# Designing a minibinder against PqqD

The binder covers a surface made mostly of β-strands and their connecting loops on pyrroloquinoline quinone biosynthesis protein PqqD, from candidate division MSBL1. This surface mixes charged, polar and hydrophobic side chains, and the binder is a helical protein of 81 residues. All structures and outcomes here are computed predictions, with no laboratory measurement behind them.

Target sequence: MELSKHAKVRMEKFGAVIFDTLKEDVFTTNEQGAEIVQLLQNGKSQREIIEELTNRYDENHDDIASDVNNFLDELAEKEILVGVE

Starting binder sequence: MLSKKEREEMKRKLRRIVVRALAEMDEDPSFEDILKEVAKSLSEEEAEVFAEVLREWLKNKDYKWAEEMIKRVLEAAEENQ

A model of the two together, with the target as the first chain:
């Protein structure tokens, strides 16, 4: 999976702004979403993202996995994330 | 008094203007600053429609935070009129 080539990312104090140059639309995130997007930009898989955030925050793995899965599903629904199976 | 069709066409125009501005600028200035610059060129009627677009883009943010940001953006438009 990877970000669409039409999706551009801006990091902001509140999180991130993702804009789609083909659809001419905008999607905003919170700070956790911005971290997930940065890991996607670095070529991380869904599993790797969940593990890195679990280690970073010492939080419940299942809660982090659920948050990551829901966020990636939303990005896929908006066609910001492509190659999702 | 815009029709529903005219209002939707204006939303598409405003979205395009903001997305093109975002694409042309690096990460300096901020998203809010870019929105303020766009707002400064809008009529009162266009600013009302722009607020609708911003609410749609910010609907997944905290409600109070989003409304305060929109207020700051629209105040920038008023200062130039």
């Amino acid at each position: 999976m990877e970000l669409s080539k039409h999706a551009k990312v801006r990091m902001e104090k509140f999180g991130a702004v993702i804009f789609d140059t083909l659809k001419e639309d905008v999607f905003t995130t919170n700070e956790q979403g911005a971290e997930i997007v940065q890991l996607l930009q670095n070529g991380k898989s869904q599993r790797e993202i969940i593990e890195e955030l679990t280690n970073r925050y010492d939080e419940n793995h299942d809660d982090i996995a659920s948050d990551v899965n829901n966020f990636l599903d939303e990005l896929a629904e908006k066609e910001i994330l492509v190659g999702v199976e | 008094m815009l029709s529903k069709k005219e209002r939707e066409e204006m939303k598409r125009k405003l979205r395009r203007i903001v997305v093109r501005a975002l694409a042309e600028m690096d990460e300096d200035p901020s998203f809010e600053d870019i929105l303020k610059e766009v707002a400064k060129s809008l009529s009162e009627e266009e600013a009302e429609v722009f607020a609708e677009v911003l609410r749609e883009w910010l609907k997944n943010k905290d409600y109070k935070w989003a409304e305060e940001m929109i207020k700051r953006v629209l105040e920038a438009a008023e200062e130039n009129q």

Each trial makes substitutions in the reference, the best design so far, and is compared with it. The starting binder is the first reference, and only a favored variant replaces it. Residues belong to the binder unless marked as the target's.

## 1. What does Met25 to Glu do?

Result: The calculation has no real preference. Met25, in the loop after helix 1, only grazes target Arg10, and so does Glu. The opposite charges form no salt bridge.

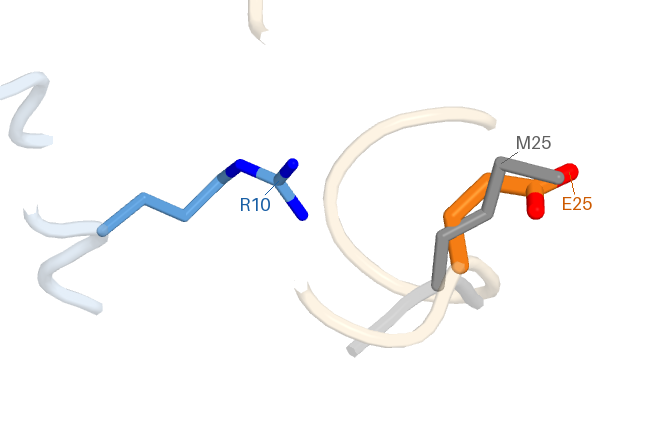
Met25 to Glu near target Arg10, with the old side chain in gray, the new one in orange and target residues in blue. In every panel, a dashed line is a polar contact in that particular model; only those that persist from model to model count as bonds in the text.

## 2. What comes of Val19 to His, Ile34 to Ala and Asn60 to Thr?

Result: The set is strongly disfavored by the calculation. In the reference, Val19 on helix 1 rests against target Glu24 and Asp25, Ile34 on helix 2 brushes target Arg10, and loop residue Asn60 hydrogen-bonds to target Thr28. The variant cannot be placed reliably on the target, so no particular contact can be blamed.

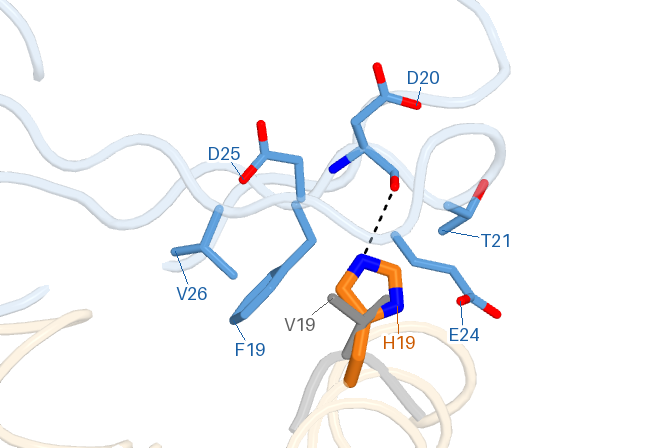
Val19 to His, with target Phe19, Glu24, Asp25 and Val26.

## 3. How do Arg16 to His, Val19 to Phe and Trp57 to Leu fare?

Result: The calculation disfavors them by a wide margin. On helix 1, His16 replaces a salt bridge to target Glu24 with a hydrogen bond, while Phe at 19 spreads across target Phe19, Asp20, Thr21 and Glu24. On helix 3, Leu57 still touches target Val26 but loses the tryptophan's hydrogen bonds to target Asp25 and Thr28. The added packing may not repay the lost polar contacts.

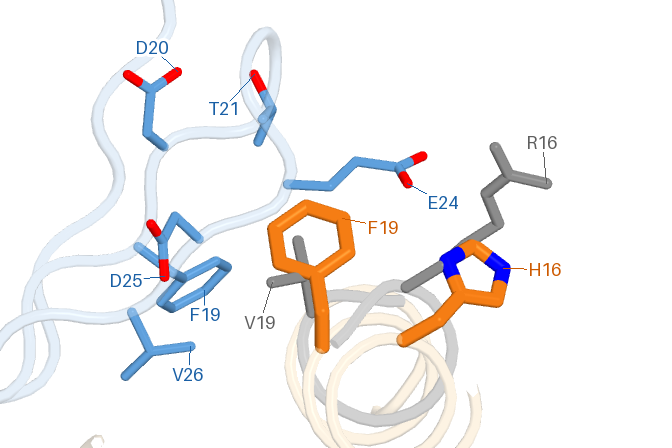
Val19 to Phe and Arg16 to His, with target Phe19, Asp20, Thr21 and Glu24.

## 4. What is the effect of Pro29 to Asn?

Result: This substitution is favored by the calculation and enters the reference. Either loop residue makes a backbone hydrogen bond to target Arg10. Elsewhere, Leu22 gains a backbone bond to that arginine, and Lys61 gains contacts with target Phe14 and Thr28. Removing proline's constraint may let the binder settle differently.

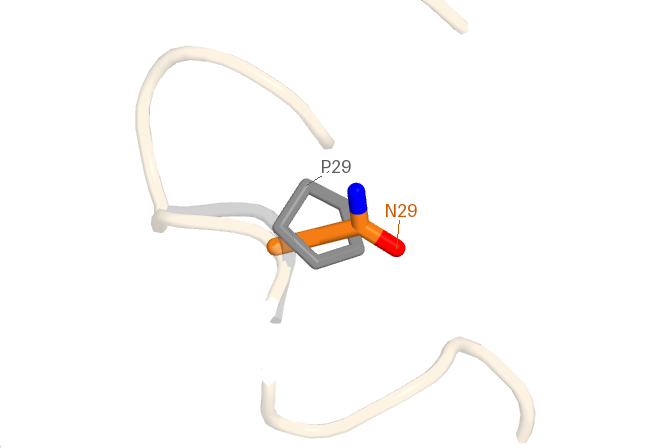
Pro29 to Asn, with no target residue close enough to be drawn.

## 5. What happens with Glu27 to Tyr?

Result: The variant is neither favored nor disfavored. This loop position makes only glancing contact with target Arg10 as an acid or an aromatic, suggesting that its side chain contributes little.

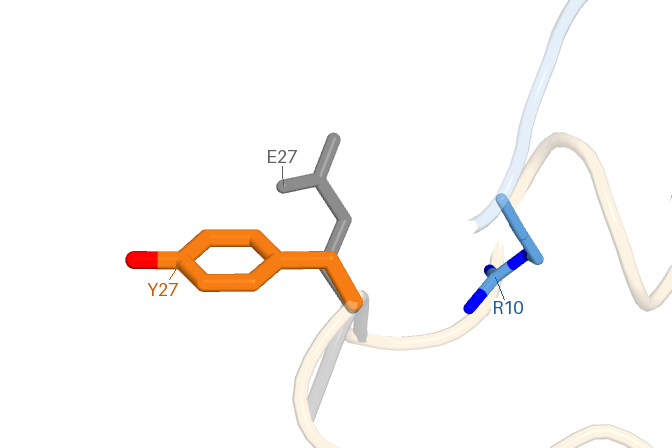
Glu27 to Tyr, near target Arg10.

## 6. How does Leu22 to Trp compare?

Result: The calculation disfavors it. Leu22, on helix 1, lies against target Phe19 and bonds to target Arg10 through its backbone. Trp contacts both and reaches target Lys8, but the backbone bonds from positions 22 and 25 to target Arg10 disappear. The bulky ring probably disturbs the fit around the arginine.

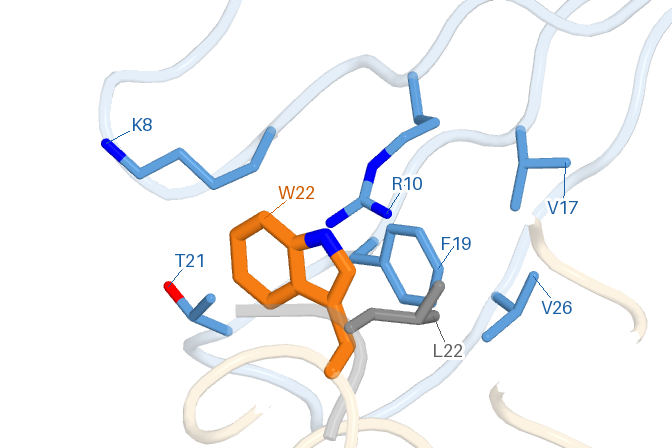
Leu22 to Trp, with target Lys8, Arg10 and Phe19.

## 7. What follows from Arg15 to Tyr, Glu27 to Asp and Phe31 to Tyr?

Result: Together they are heavily disfavored. On helix 1, Tyr15 turns a faint contact into packing against target Glu24, Asp25 and Val26, and bonds to the backbone of target Asp20. Tyr31, on helix 2, keeps the phenylalanine's contacts and adds target Phe19, while Asp27 stays peripheral. However, Val19 leaves target Asp25 and Asn60 releases target Thr28, so the local gains may come at a cost elsewhere.

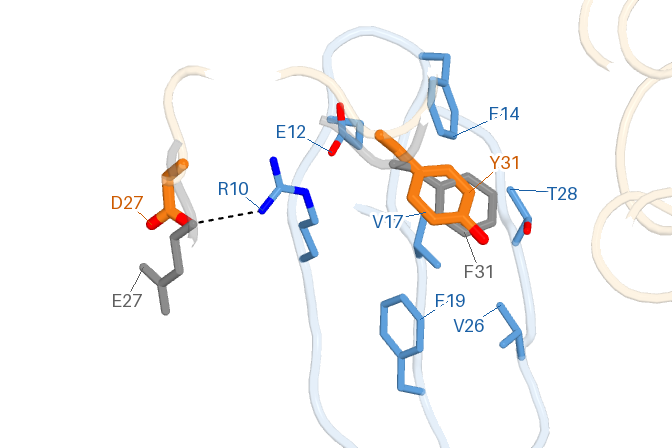
Phe31 to Tyr and Glu27 to Asp, with target Arg10, Glu12, Phe14, Val17 and Phe19.

## 8. What does Lys61 to Gln do?

Result: The calculation favors Gln, which is carried forward. Like Lys, it reaches from the loop after helix 3 to touch target Phe14 and hydrogen-bond to target Thr28 and the backbone of target Thr29. Leu58 now meets target Thr28 and Phe31 meets target Val26, although Asn60 loses its bonds to the threonine. A neutral amide may suit this uncharged patch better than a positive charge.

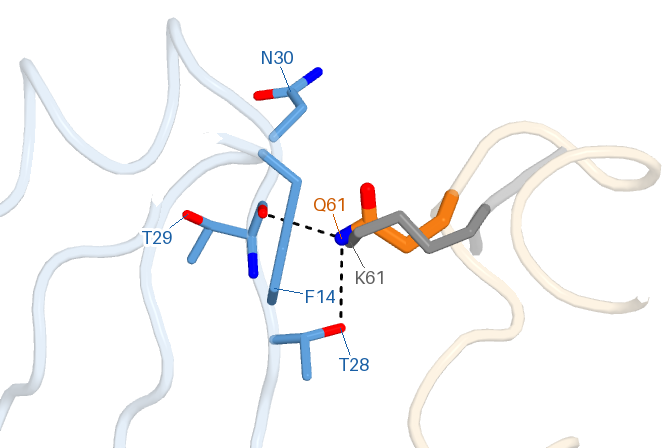
Lys61 to Gln, with target Phe14, Thr28, Thr29 and Asn30.

## 9. What comes of Asn29 to Ile?

Result: The two designs come out about level. The loop's hydrogen bond to target Arg10 persists, as it uses the backbone. Phe31 loses touch with target Val26 and Gln61 with target Phe14, at no evident cost.

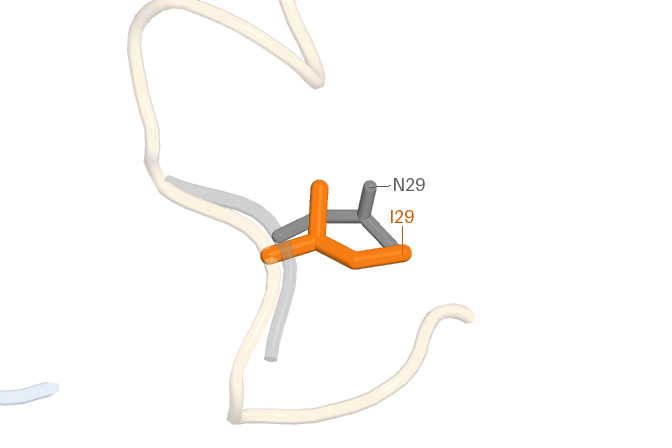
Asn29 to Ile, with no target residue near enough to be shown.

## 10. How do Arg16 to Lys, Phe31 to Val and Gln61 to Met fare?

Result: This combination is disfavored by the calculation. Lys16 stays against target Glu24 but without the salt bridge. The smaller Val31 picks up target Arg10 while losing target Phe14 and Val26. Met61 lies along target Thr28, Thr29 and Asn30 but lacks the amide's hydrogen bonds. Any of these losses could contribute.

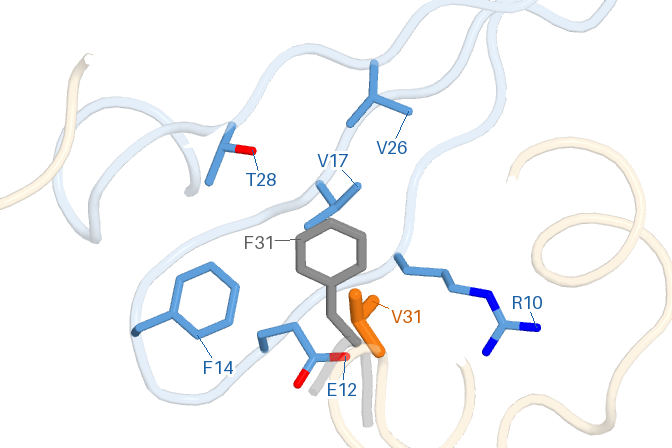
Phe31 to Val, with target Arg10, Glu12, Phe14, Val17 and Val26.

## 11. What is the effect of Ile34 to Val?

Result: The calculation is essentially indifferent. Ile34's light touch on target Arg10 fades and appears dispensable. Val preserves a branched, hydrophobic side chain on helix 2.

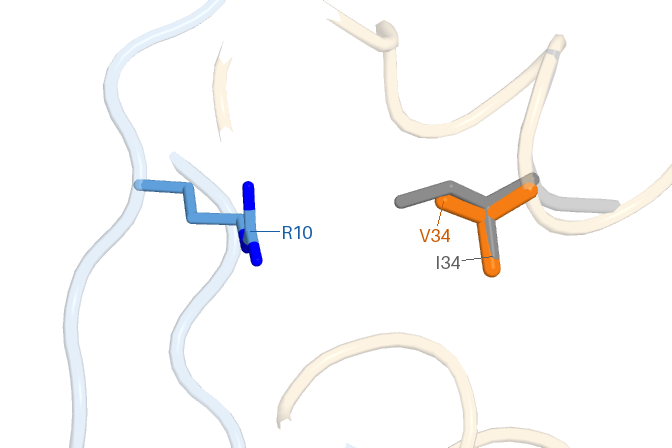
Ile34 to Val, near target Arg10.

## 12. What happens with Met25 to Leu, Glu27 to Asp and Phe31 to Ser?

Result: The calculation strongly disfavors the variant. Asp27 gains a salt bridge to target Arg10, while Leu25 loses its backbone bond there. Ser31 hydrogen-bonds to target Arg10 and Glu12 but gives up the ring's packing on target Phe14, Val17 and Val26. Exposed polar contacts, which compete with water, may be a poor exchange for covering a hydrophobic patch.

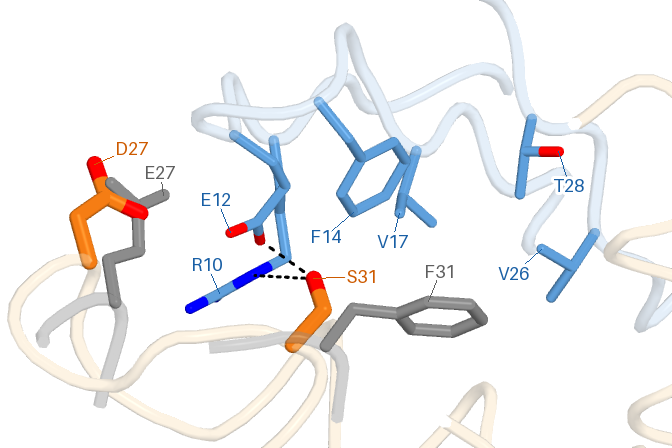
Phe31 to Ser and Glu27 to Asp, with target Arg10, Glu12, Phe14 and Val17.

## 13. What follows from Arg16 to Tyr, Val19 to Pro and Ile34 to Leu?

Result: These substitutions are disfavored by a large margin. Tyr16 touches target Glu24 but cannot form the salt bridge, Pro19 loses target Phe19 and Asp25, and Leu34 has no lasting target contact. Proline often distorts helices, which could explain why Leu22 and Met25, further along the chain, lose their backbone bonds to target Arg10.

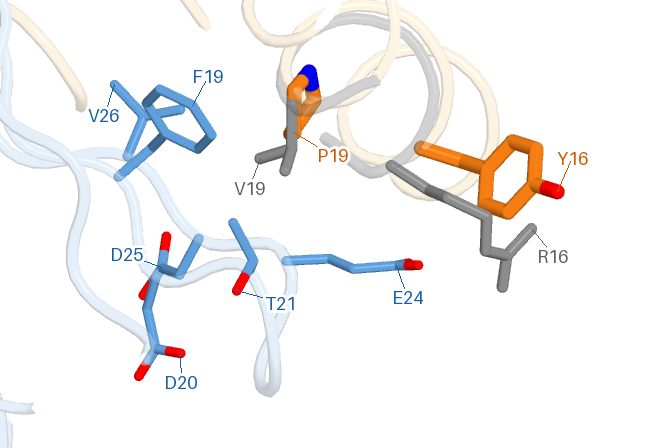
Val19 to Pro and Arg16 to Tyr, with target Phe19, Glu24 and Asp25.

## 14. How do Met25 to Leu, Phe31 to Gln and Gln61 to His compare?

Result: The calculation weighs heavily against them. In the reference, Met25 bonds to target Arg10, Phe31 covers the patch around target Val17, and Gln61 bonds to target Thr28 and Thr29. The variant has no dependable predicted placement, leaving the cause unresolved.

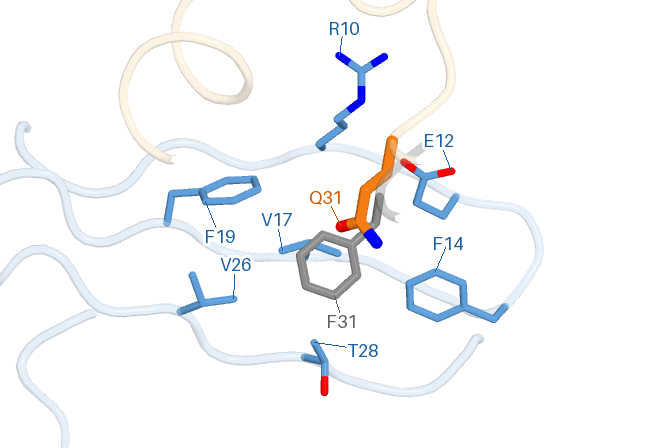
Phe31 to Gln, with target Glu12, Phe14, Val17 and Val26.

## 15. What does Phe31 to Met do?

Result: Met is disfavored by the calculation. It keeps the backbone bond to target Glu12, touches target Val17 and adds target Thr28, but no longer packs against target Glu12, Phe14 or Val26. Since this substitution stands alone, it suggests that the site values the ring's broad, flat shape as well as its hydrophobicity.

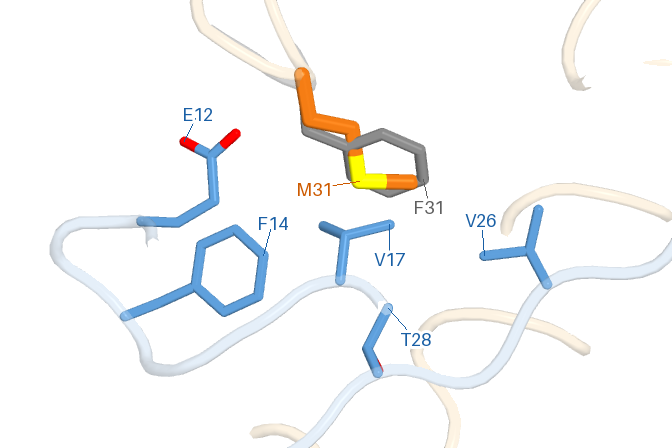
Phe31 to Met, with target Glu12, Phe14, Val17, Val26 and Thr28.

## 16. What comes of Asp26 to Pro, Asn29 to Ile and Asn80 to Ala?

Result: The set is favored by the calculation and becomes the reference. In the loop, Asp26 has by now only a faint contact with target Arg10, whereas Pro26 makes a backbone hydrogen bond to it, perhaps by stiffening the loop. Ile29 keeps its own backbone bond, and position 80, on helix 4, has no stable target contact either way. Ile29 alone makes little difference in trial 9, but the credit cannot be assigned to a single substitution.

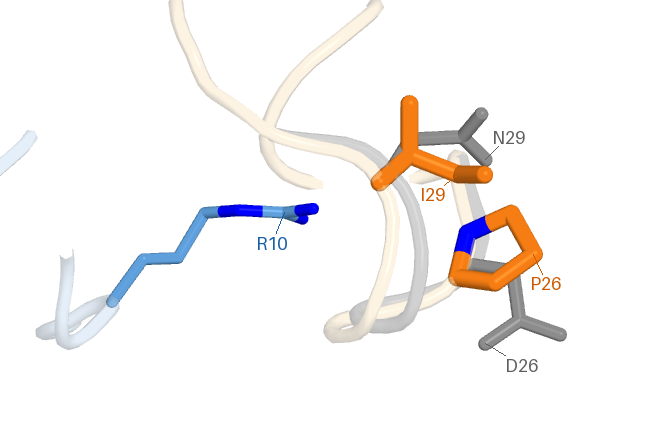
Asn29 to Ile and Asp26 to Pro, near target Arg10.

## 17. How do Pro26 to Ile, Phe31 to His and Ile34 to Leu fare?

Result: They are sharply disfavored. The substitutions replace the proline bonded to target Arg10, put a more polar ring where Phe31 meets target Phe14 and Val17, and reshape a side chain on helix 2. The predicted complex is too uncertain to show which matters.

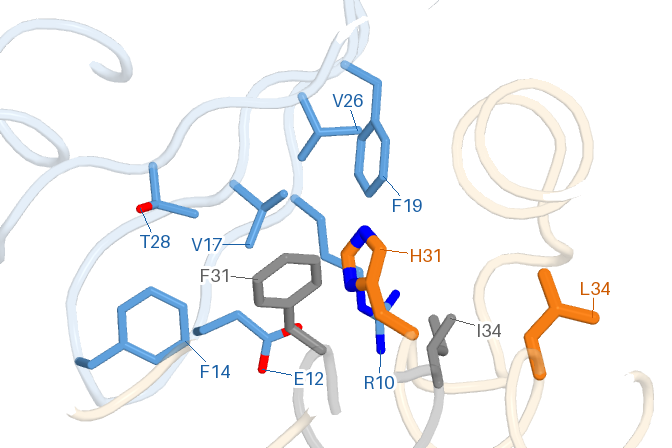
Phe31 to His and Ile34 to Leu, with target Arg10, Glu12, Phe14 and Val17.

## 18. What is the effect of Arg15 to Leu?

Result: The calculation strongly disfavors Leu. Arg15 only skims target Glu24 and Asp25, whereas Leu presses against them. Val19 loses target Phe19 and Asp25, and Trp57 loses its hydrogen bond to that aspartate. A nearby positive charge probably suits these acids better than a hydrophobic group, even without a salt bridge.

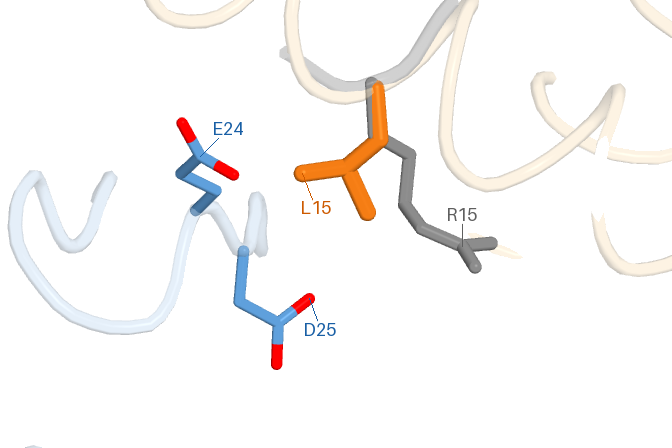
Arg15 to Leu, with target Glu24 and Asp25.

## 19. What happens with Ile34 to Ser?

Result: Ser is heavily disfavored by the calculation. Both side chains just brush target Arg10, while Leu22 loses target Val17 and Val19 gains target Thr21. These shifts hardly explain so large an effect. Since Val is tolerated, position 34 may need a branched hydrophobic group to support the binder's own fold.

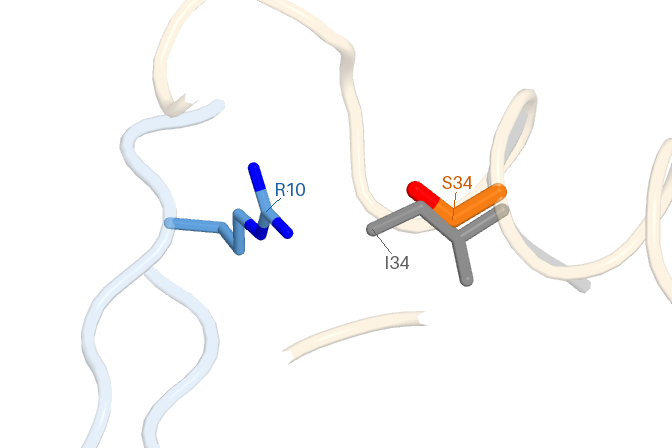
Ile34 to Ser near target Arg10, with the old binder laid onto the new pose.

## The final design

The best design comes from trial 16. The calculation favors it greatly over the start, and its predicted interface is confident. It carries Asp26 to Pro, Pro29 to Ile (by way of Asn), Lys61 to Gln and Asn80 to Ala.

Final binder sequence: MLSKKEREEMKRKLRRIVVRALAEMPEDISFEDILKEVAKSLSEEEAEVFAEVLREWLKNQDYKWAEEMIKRVLEAAEEAQ

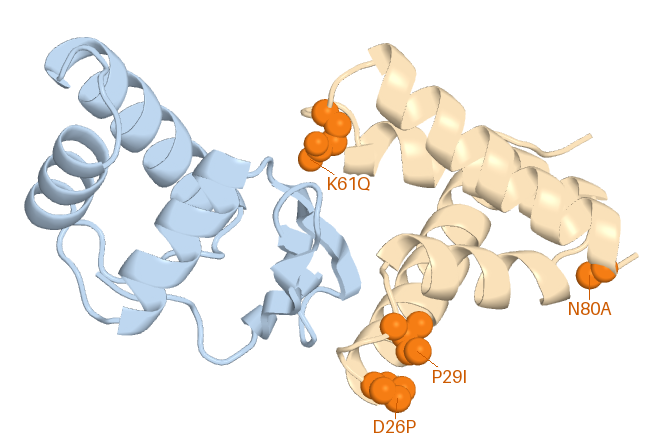
The final complex, with the target in pale blue, the binder in pale orange and side chains that differ from the start as orange spheres.

## What does this target want from a binder?

The predictions favor a backbone that wraps target Arg10, with hydrogen bonds from Leu22, Met25, Pro26 and Ile29. Side chains at 25, 27 and 29 allow some variation, but Leu is preferred to the bulkier Trp at 22.

They also favor Phe31 against target Glu12, Phe14 and Val17. Every variant replacing it fares worse, though only Met is tested alone. Near target Glu24 and Asp25, they favor Arg15 over Leu. Arg16, the compact Val19 and the hydrogen-bonding Trp57 also look worth keeping, although they are changed only in combinations.

Beside target Thr28 and Thr29, the preferred residue at 61 is Gln, a neutral hydrogen-bonding side chain. Leu58 and Trp65, never varied, add packing on target Thr28 and Phe14 respectively.

The predictions argue against trading ring packing for exposed polar contacts, adding bulk that displaces backbone bonds, or replacing Ile34 with a small polar residue. As positions 15 and 34 show, a residue with little target contact can still matter greatly to the predicted outcome.